# Antibody design review: a bacterial acyl-CoA thioesterase

The target is a bacterial acyl-CoA thioesterase, and the binder is an antibody Fv.

Target sequence: MRFFSRKLIKPEDLNAHGTLFGGSVLAWIDEEAAIYVICQLGKSNIATKFMSEIDFVSSAKLGDIIEIGMETVHFGTTSITVKCEVRHKFTKQSIIRIDKIVFVHLDENGRPTPHGVSEPANE

Starting design: VH: QVQLQQSGPRLVRPSQTLSLTCAISGDSISSTNVAWSWIRQSPSRGLEWLGRTRPEYSDGNYYAVSVKSRITVNPDTSRNQFTLQLNSVTPEDTALYYCARGEKTLVDVIYFEYWGQGTLVTVSS VL: QSALTQPASVSGSPGQSITISCTGTSSDVGNLYFVSWYQQHPDKAPKVLLYDVSKRPSGVSSRFSGSKSGNTASLTISGLQAEDQADYHCSSDVGVDKYVFGGGTKLTVL

Predicted starting complex, target first:
Amino acid sequence: MRFFSRKLIKPEDLNAHGTLFGGSVLAWIDEEAAIYVICQLGKSNIATKFMSEIDFVSSAKLGDIIEIGMETVHFGTTSITVKCEVRHKFTKQSIIRIDKIVFVHLDENGRPTPHGVSEPANE
Amino acid sequence: QVQLQQSGPRLVRPSQTLSLTCAISGDSISSTNVAWSWIRQSPSRGLEWLGRTRPEYSDGNYYAVSVKSRITVNPDTSRNQFTLQLNSVTPEDTALYYCARGEKTLVDVIYFEYWGQGTLVTVSS
Amino acid sequence: QSALTQPASVSGSPGQSITISCTGTSSDVGNLYFVSWYQQHPDKAPKVLLYDVSKRPSGVSSRFSGSKSGNTASLTISGLQAEDQADYHCSSDVGVDKYVFGGGTKLTVL
């Protein structure tokens, strides 16, 4: 798994209880996963189709630094499945795990179309 | 309800082309969310996936690396069937051949719920 | 041969629970995200018991359950019955051009 982005937790990122707001981190996850998928497929016309159960393993608070990691799990005909981990950067303690995020490659009419990729891109 | 009926020769000579047909009843070969596949079974290698066709895509055919240079899986929408052609066979290709309908899950992963009856093909001089 | 390793045989008595293992031997099958299990009686086509590690198709008994830990998937058969005597195959959907079967396990009901 590779960790691509880092976030410093700011007051606007917190819920009413002073911990990282789940909605904010899910938005960051979807964005980072989309970028990862675009790079893996070499295709920009993609959509998020499915996200599995989200394990909120631990919390983050004001001033914490977190990182978001991605790894390819499966290449389908028109789809790619990735897994995600969000963790504290320095302790490596997991915050969120998502086993499966499915993206689909779309044609110009918004319909699923083959992406032609069957192996991970080199980093 | 869904039934897959296989036909084709049971004896093929080395270097020739093995050709099998899978006729579909109770479903359409043009159905979405399925992959029409060929799988073989031998004592030495067990079950071995060979390839599939997804007629809903113009480039929806995929083959196992071990046979990719010799295999073609062709849909025939007019006859509601699909075929296996395996070129340049050797005795190593002697096996029980199955066609199967692969069910696509929500994450574009396949499992095989419907299988043909099997055709034992012997490659021998 | 196969990148998925199963024991050649297992045995159990009626009413017992047994477990059949399936272990990935390469990095691409070692994660086992998409494992299926098939039952095959003599002279019959395989029948799917489980997909996506633990999901049962309609009509499959709840006596069949699946799990995964690391690079090993497991099929558990509870309340063993005489008709469970068959070959059992695991498989992994690795991607569009790679669908791998294990070597198979012969289950004998004593």
């Amino acid at each position: 798994m590779r960790f691509f982005s880092r976030k410093l937790i700011k007051p606007e990122d917190l819920n009413a209880h002073g911990t990282l707001f789940g909605g904010s981190v899910l938005a960051w996850i979807d964005e980072e996963a989309a970028i990862y998928v675009i790079c893996q497929l070499g295709k920009s016309n993609i959509a998020t189709k499915f996200m599995s159960e989200i394990d909120f393993v631990s919390s983050a608070k004001l001033g914490d630094i977190i990182e978001i990691g991605m790894e390819t799990v499966h290449f389908g005909t028109t789809s790619i499945t990735v897994k995600c981990e969000v963790r504290h950067k320095f302790t490596k303690q997991s915050i969120i795990r998502i086993d499966k995020i499915v993206f689909v490659h779309l044609d110009e009419n918004g319909r699923p179309t083959p992406h032609g990729v069957s192996e991970p891109a080199n980093e | 309800q869904v039934q897959l009926q296989q036909s084709g020769p049971r004896l093929v000579r080395p270097s020739q082309t093995l050709s099998l047909t899978c006729a579909i009843s109770g479903d359409s070969i043009s159905s979405t969310n399925v992959a029409w596949s060929w799988i073989r079974q031998s004592p030495s290698r067990g079950l071995e996936w060979l390839g599939r066709t997804r007629p809903e895509y113009s480039d929806g055919n995929y083959y196992a690396v071990s046979v990719k240079s010799r295999i073609t899986v062709n849909p025939d929408t007019s006859r509601n069937q699909f075929t296996l052609q395996l070129n340049s066979v050797t005795p190593e290709d002697t096996a029980l051949y199955y066609c199967a309908r692969g069910e696509k899950t929500l994450v574009d992963v396949i499992y095989f719920e419907y299988w043909g009856q099997g055709t034992l093909v012997t490659v021998s001089s | 041969q196969s990148a998925l390793t199963q024991p050649a045989s297992v045995s159990g008595s009626p009413g017992q629970s047994i477990t059949i293992s399936c272990t990935g031997t390469s990095s691409d099958v070692g994660n086992l995200y998409f494992v299926s299990w098939y039952q095959q009686h003599p002279d019959k086509a395989p029948k799917v018991l489980l997909y996506d590690v633990s999901k049962r198709p309609s009509g499959v008994s709840s006596r069949f359950s699946g799990s995964k830990s690391g690079n090993t998937a497991s099929l558990t058969i509870s309340g063993l019955q005489a008709e469970d005597q068959a070959d059992y195959h695991c498989s992994s959907d690795v991607g569009v051009d790679k669908y791998v079967f294990g070597g198979g396990t012969k289950l004998t009901v004593l």

The site spans strand residues, including F50, E71, V73–F75 and V102, and loop residues, including G76–T78, K100 and P112–S118. Antibody residues carry H: (heavy) or L: (light), target residues have no prefix, and numbering is sequential along each chain.

All structures and binding outcomes here are model predictions, not measurements. Each candidate is compared with the template, the best design up to that point.

## 1. H:Y57Q + H:D59G + H:V109F + L:F34Y

Initially, H:Y57 rests against T77, T78 and P114, H:D59 against P114, H:V109 against H74, and L:F34 against V73, H74 and K100. The candidate ranks lower and is dropped. Its pose is too uncertain to show which replacement is responsible.

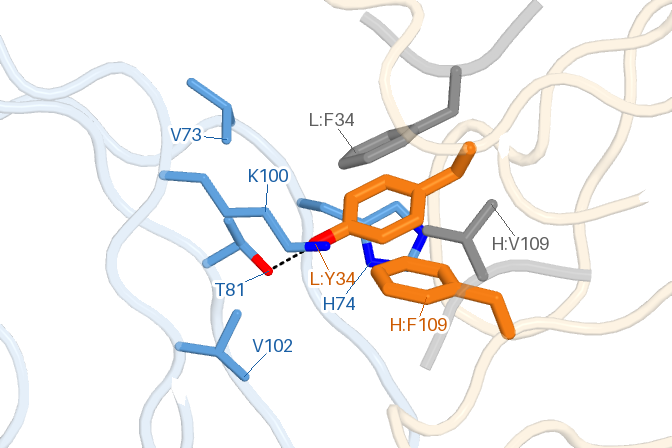
L:F34Y and H:V109F near V73, H74 and K100, with old side chains gray, new ones orange and target residues blue. Throughout, dashed lines are the polar contacts of just the one model drawn; some don't hold up in repeat predictions, and the text doesn't count them.

## 2. L:F34Y

This replacement alone adds a hydroxyl to the CDR-L1 ring touching V73, H74 and K100. Predicted affinity increases, and the candidate becomes the template. The tyrosine contacts H74, T81 and K100 and hydrogen-bonds to T81, while L:D52 gains a salt bridge to K100. These polar contacts probably explain the gain.

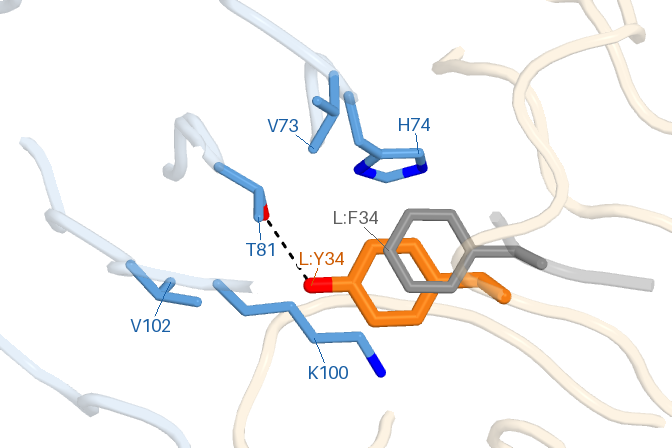
L:F34Y beside H74, T81 and K100.

## 3. H:G60F + L:G95S

H:G60 in CDR-H2 has no stable contact, and L:G95 in CDR-L3 only grazes H74 and F75. The modelled interaction gets stronger, so both replacements stay. H:F60 lies against P114, and L:S95 hydrogen-bonds to the S118 backbone. Aromatic rings pair well with proline, but either contact could supply the benefit.

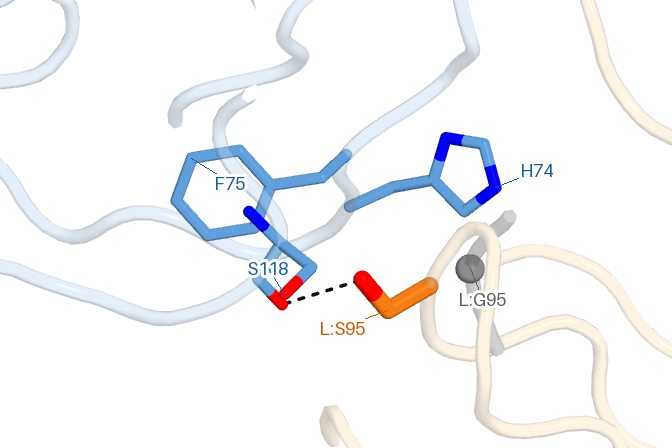
L:G95S with H74, F75 and S118.

## 4. H:R52S + L:D93G

H:R52 in CDR-H2 brushes T77, while L:D93 in CDR-L3 sits against H74 and hydrogen-bonds to it. This is a far poorer predicted binder, and the template stands. No reliable pose emerges, though losing the H74 bond is a plausible cause.

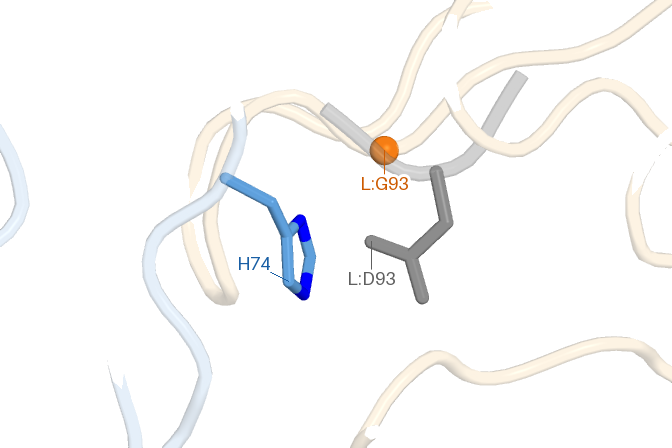
L:D93G next to H74.

## 5. L:V96I

L:V96 in CDR-L3 makes a backbone-to-backbone hydrogen bond with F75 and touches G76, T77 and S118. The candidate ranks lower, so valine stays. Isoleucine keeps these contacts except T77, suggesting that extra hydrocarbon fits this loop poorly.

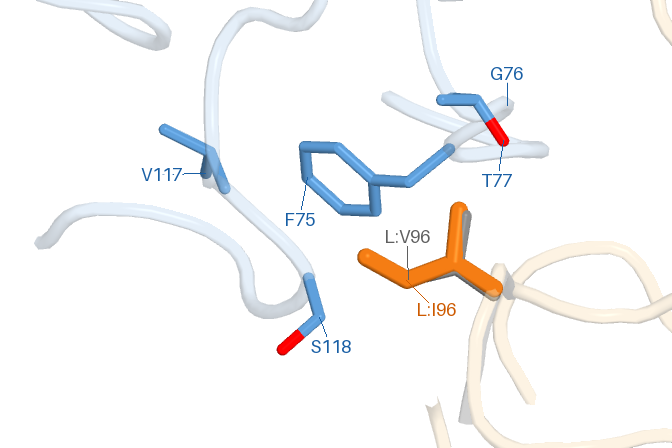
L:V96I among F75, G76, T77 and S118.

## 6. H:A35G + H:F60G + L:D93L + L:V94L

H:A35 in CDR-H1 makes no lasting contact, H:F60 covers P114, L:D93 bonds to H74, and L:V94 skims V73–F75. By the model, the candidate is much less likely to bind, and it is set aside. Its placement is uncertain, but removing the ring at P114 and the partner for H74 may both hurt.

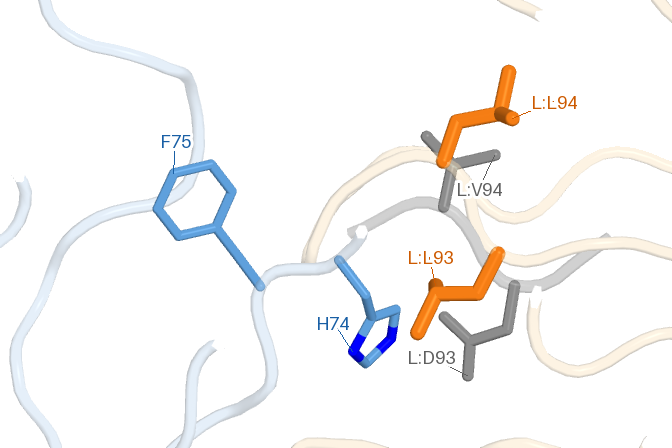
L:V94L and L:D93L near H74 and F75, overlaid on the template's pose.

## 7. H:K104R + H:V107Y + L:V94L + L:V96N

In CDR-H3, H:K104 has no steady partner and H:V107 touches V102. L:V94 skims V73–F75, while L:V96 bonds to F75 and contacts G76, T77 and S118. Predicted affinity increases greatly, and all four replacements enter the template.

H:Y107 spreads across F50, K100 and V102. L:N96 keeps the F75 bond and adds hydrogen bonds to S118 and the backbones of G76 and V117. L:L94 remains marginal, and H:R104 sits near the like-charged K49. Elsewhere, L:Y33 gains a bond to E71 and L:Y34 a contact with V73, while the L:Y34 bond to T81, the H:D108 bond to T78 and the L:Y33 contact with K100 disappear. The broader ring and the amide are the likeliest contributors, though neither is introduced alone.

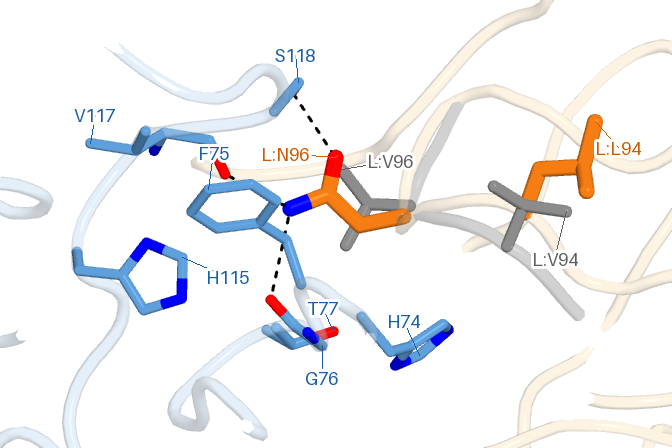
L:V96N and L:V94L with H74–T77, V117 and S118.

## 8. L:Y34H

L:Y34 lies against V73, H74 and K100. With histidine, the modelled interaction gets much weaker, so tyrosine is retained. There is no dependable pose to inspect, but a smaller, more polar ring may cover this patch less well than tyrosine or phenylalanine.

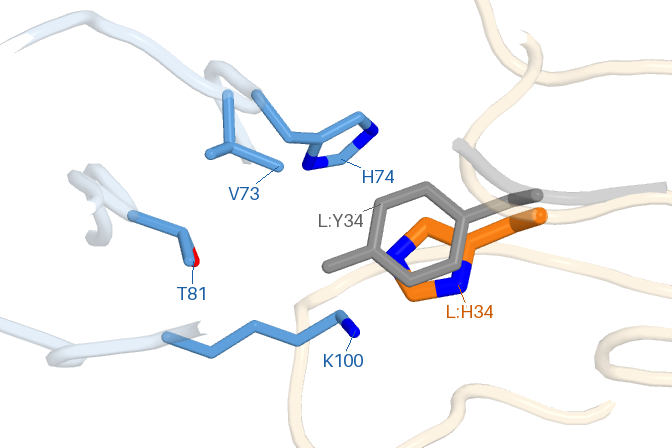
L:Y34H near V73, H74 and K100, overlaid on the template's pose.

## 9. H:R54I + H:F60G + H:Y107P + L:Y34F

H:R54 in CDR-H2 grazes T77, and H:F60 touches P114 and G116. H:Y107 covers F50, K100 and V102, and L:Y34 covers V73, H74 and K100. The candidate ranks far lower and is discarded. H:I54 and H:G60 lack stable contacts, H:P107 reaches only the target's V104, and L:F34 trades V73 for T81. Losing both heavy-chain rings probably matters, although the effects cannot be separated.

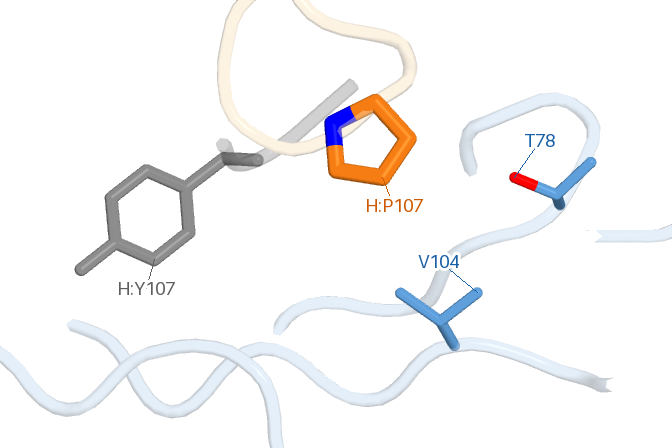
H:Y107P near target T78 and V104, with the template overlaid on the candidate's pose.

## 10. H:F60G + L:D93A

H:F60 rests on P114 and G116, and L:D93 bonds to H74. Predicted affinity decreases sharply, leaving the template unchanged. Neither small residue holds a contact, and L:S95 moves its hydrogen bond from the S118 backbone to that of F75. Either truncation could account for the loss.

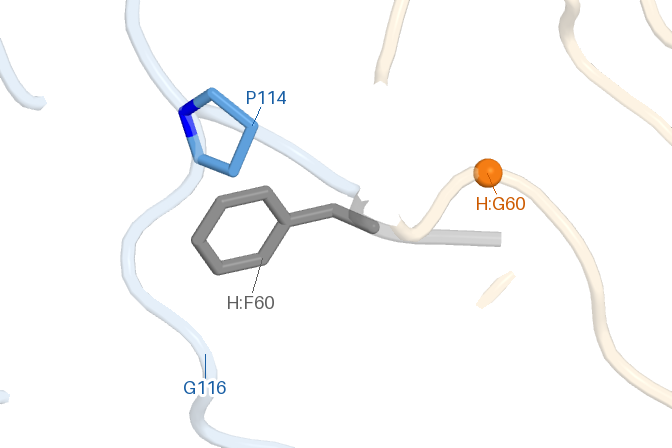
H:F60G beside P114 and G116.

## 11. H:Y57S + H:Y107F + L:Y33F + L:L94F

H:Y57 in CDR-H2 touches T77, T78 and P114 and bonds to the P112 backbone, while H:Y107 covers F50, K100 and V102. L:Y33 in CDR-L1 touches V73 and bonds to E71 and K83, and L:L94 brushes V73 and H74. The result is a much poorer predicted binder and is not kept.

H:F107 preserves the tyrosine's contacts and L:F94 stays peripheral, but H:S57 disengages and L:F33 retains only V73. The losses at H:57 and L:33 seem the likeliest cause.

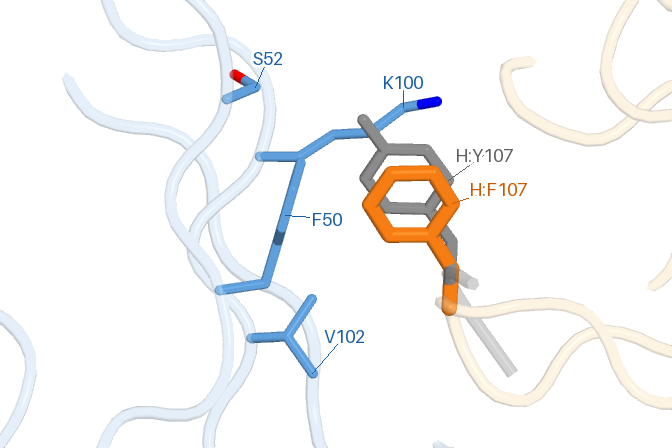
H:Y107F against F50, K100 and V102.

## 12. H:R104Y + L:Y33L + L:S95E + L:D97M

H:R104 lies near K49, L:Y33 bonds to E71 and K83, L:S95 bonds to the S118 backbone, and L:D97 just reaches S118. The model finds binding far less likely, and the template stands. Without a trustworthy pose the cause remains open, though leucine cannot make the hydrogen bonds of L:Y33.

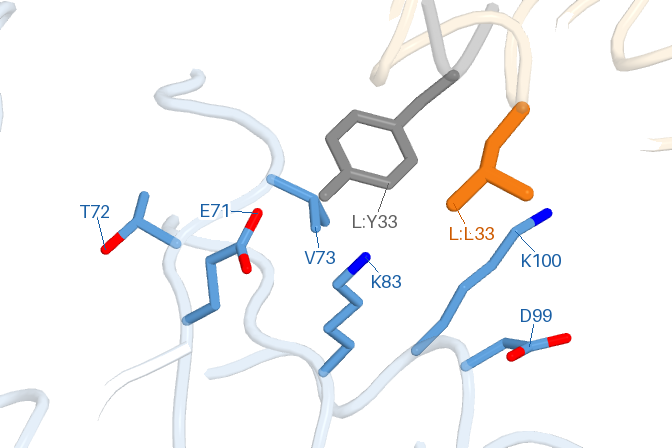
L:Y33L near E71, V73 and K83.

## 13. H:Y57S + L:Y33D

H:Y57 engages T77, T78, P112 and P114, while L:Y33 engages E71, V73 and K83. Predicted affinity is essentially unchanged, and the template is retained. H:S57 again disengages, but L:D33 forms a salt bridge to K100. H:D59 now touches P114, and H:F60 and H:D108 touch T77. Since candidate 11 shows similar heavy-chain adjustments, the salt bridge may be what offsets the losses here.

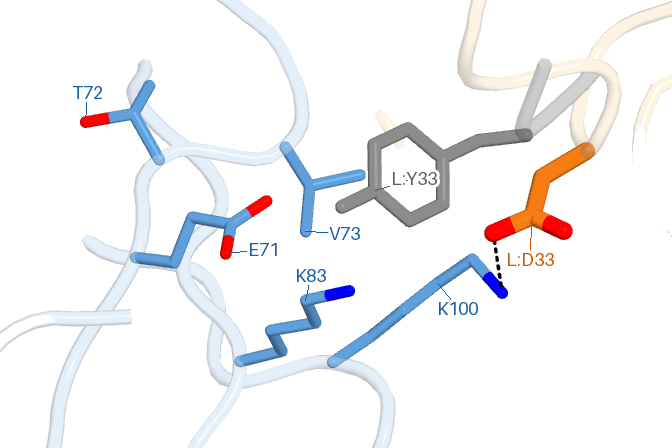
L:Y33D with E71, K83 and K100.

## 14. L:N96L

L:N96 hydrogen-bonds to F75, G76, V117 and S118. The modelled interaction becomes far weaker with leucine, so asparagine stays. Leucine touches G76, T77 and S118 but loses all those bonds, even the backbone pairing with F75. As the two residues are similar in size, polarity appears decisive.

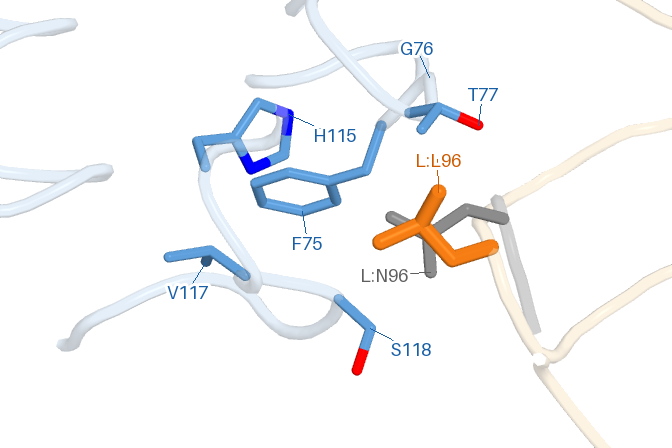
L:N96L among F75, G76, V117 and S118.

## The resulting design

Candidate 7 is the best overall, ranking far higher than the start with a confidently predicted interface. It carries H:G60F + H:K104R + H:V107Y + L:F34Y + L:V94L + L:G95S + L:V96N.

Final sequence: VH: QVQLQQSGPRLVRPSQTLSLTCAISGDSISSTNVAWSWIRQSPSRGLEWLGRTRPEYSDFNYYAVSVKSRITVNPDTSRNQFTLQLNSVTPEDTALYYCARGERTLYDVIYFEYWGQGTLVTVSS VL: QSALTQPASVSGSPGQSITISCTGTSSDVGNLYYVSWYQQHPDKAPKVLLYDVSKRPSGVSSRFSGSKSGNTASLTISGLQAEDQADYHCSSDLSNDKYVFGGGTKLTVL

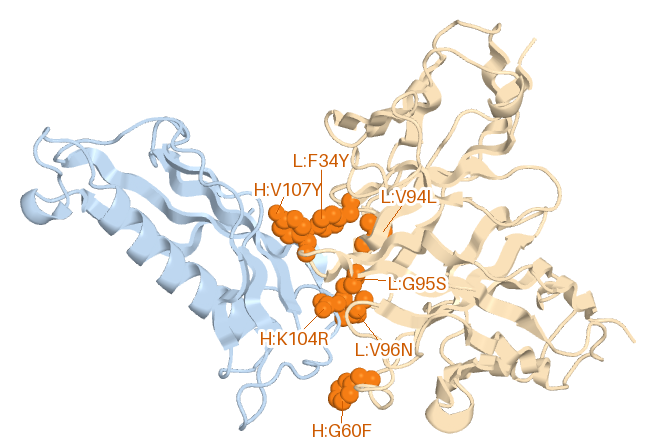
The final complex, with the target pale blue, the binder pale orange and side chains that differ from the start as orange spheres.

## What this target wants

The predictions favor aromatic cover combined with well-placed hydrogen bonds. Single replacements give the clearest preferences: tyrosine at L:34, over V73, H74 and K100, and asparagine at L:96, between F75–G76 and V117–S118.

Combined replacements suggest aromatic rings at H:107 for F50 and V102 and at H:60 for P114, aspartate at L:93 for H74, and serine at L:95 for S118. L:33 appears to need a polar partner, either through tyrosine reaching E71 and K83 or aspartate reaching K100. H:D108 bonds to T77 and S79 but is untested.

The predictions argue against histidine at L:34, larger aliphatic residues at L:96 and, less certainly, nonpolar residues at L:33, removing the L:93 carboxylate, or stripping the rings from H:60 and H:107.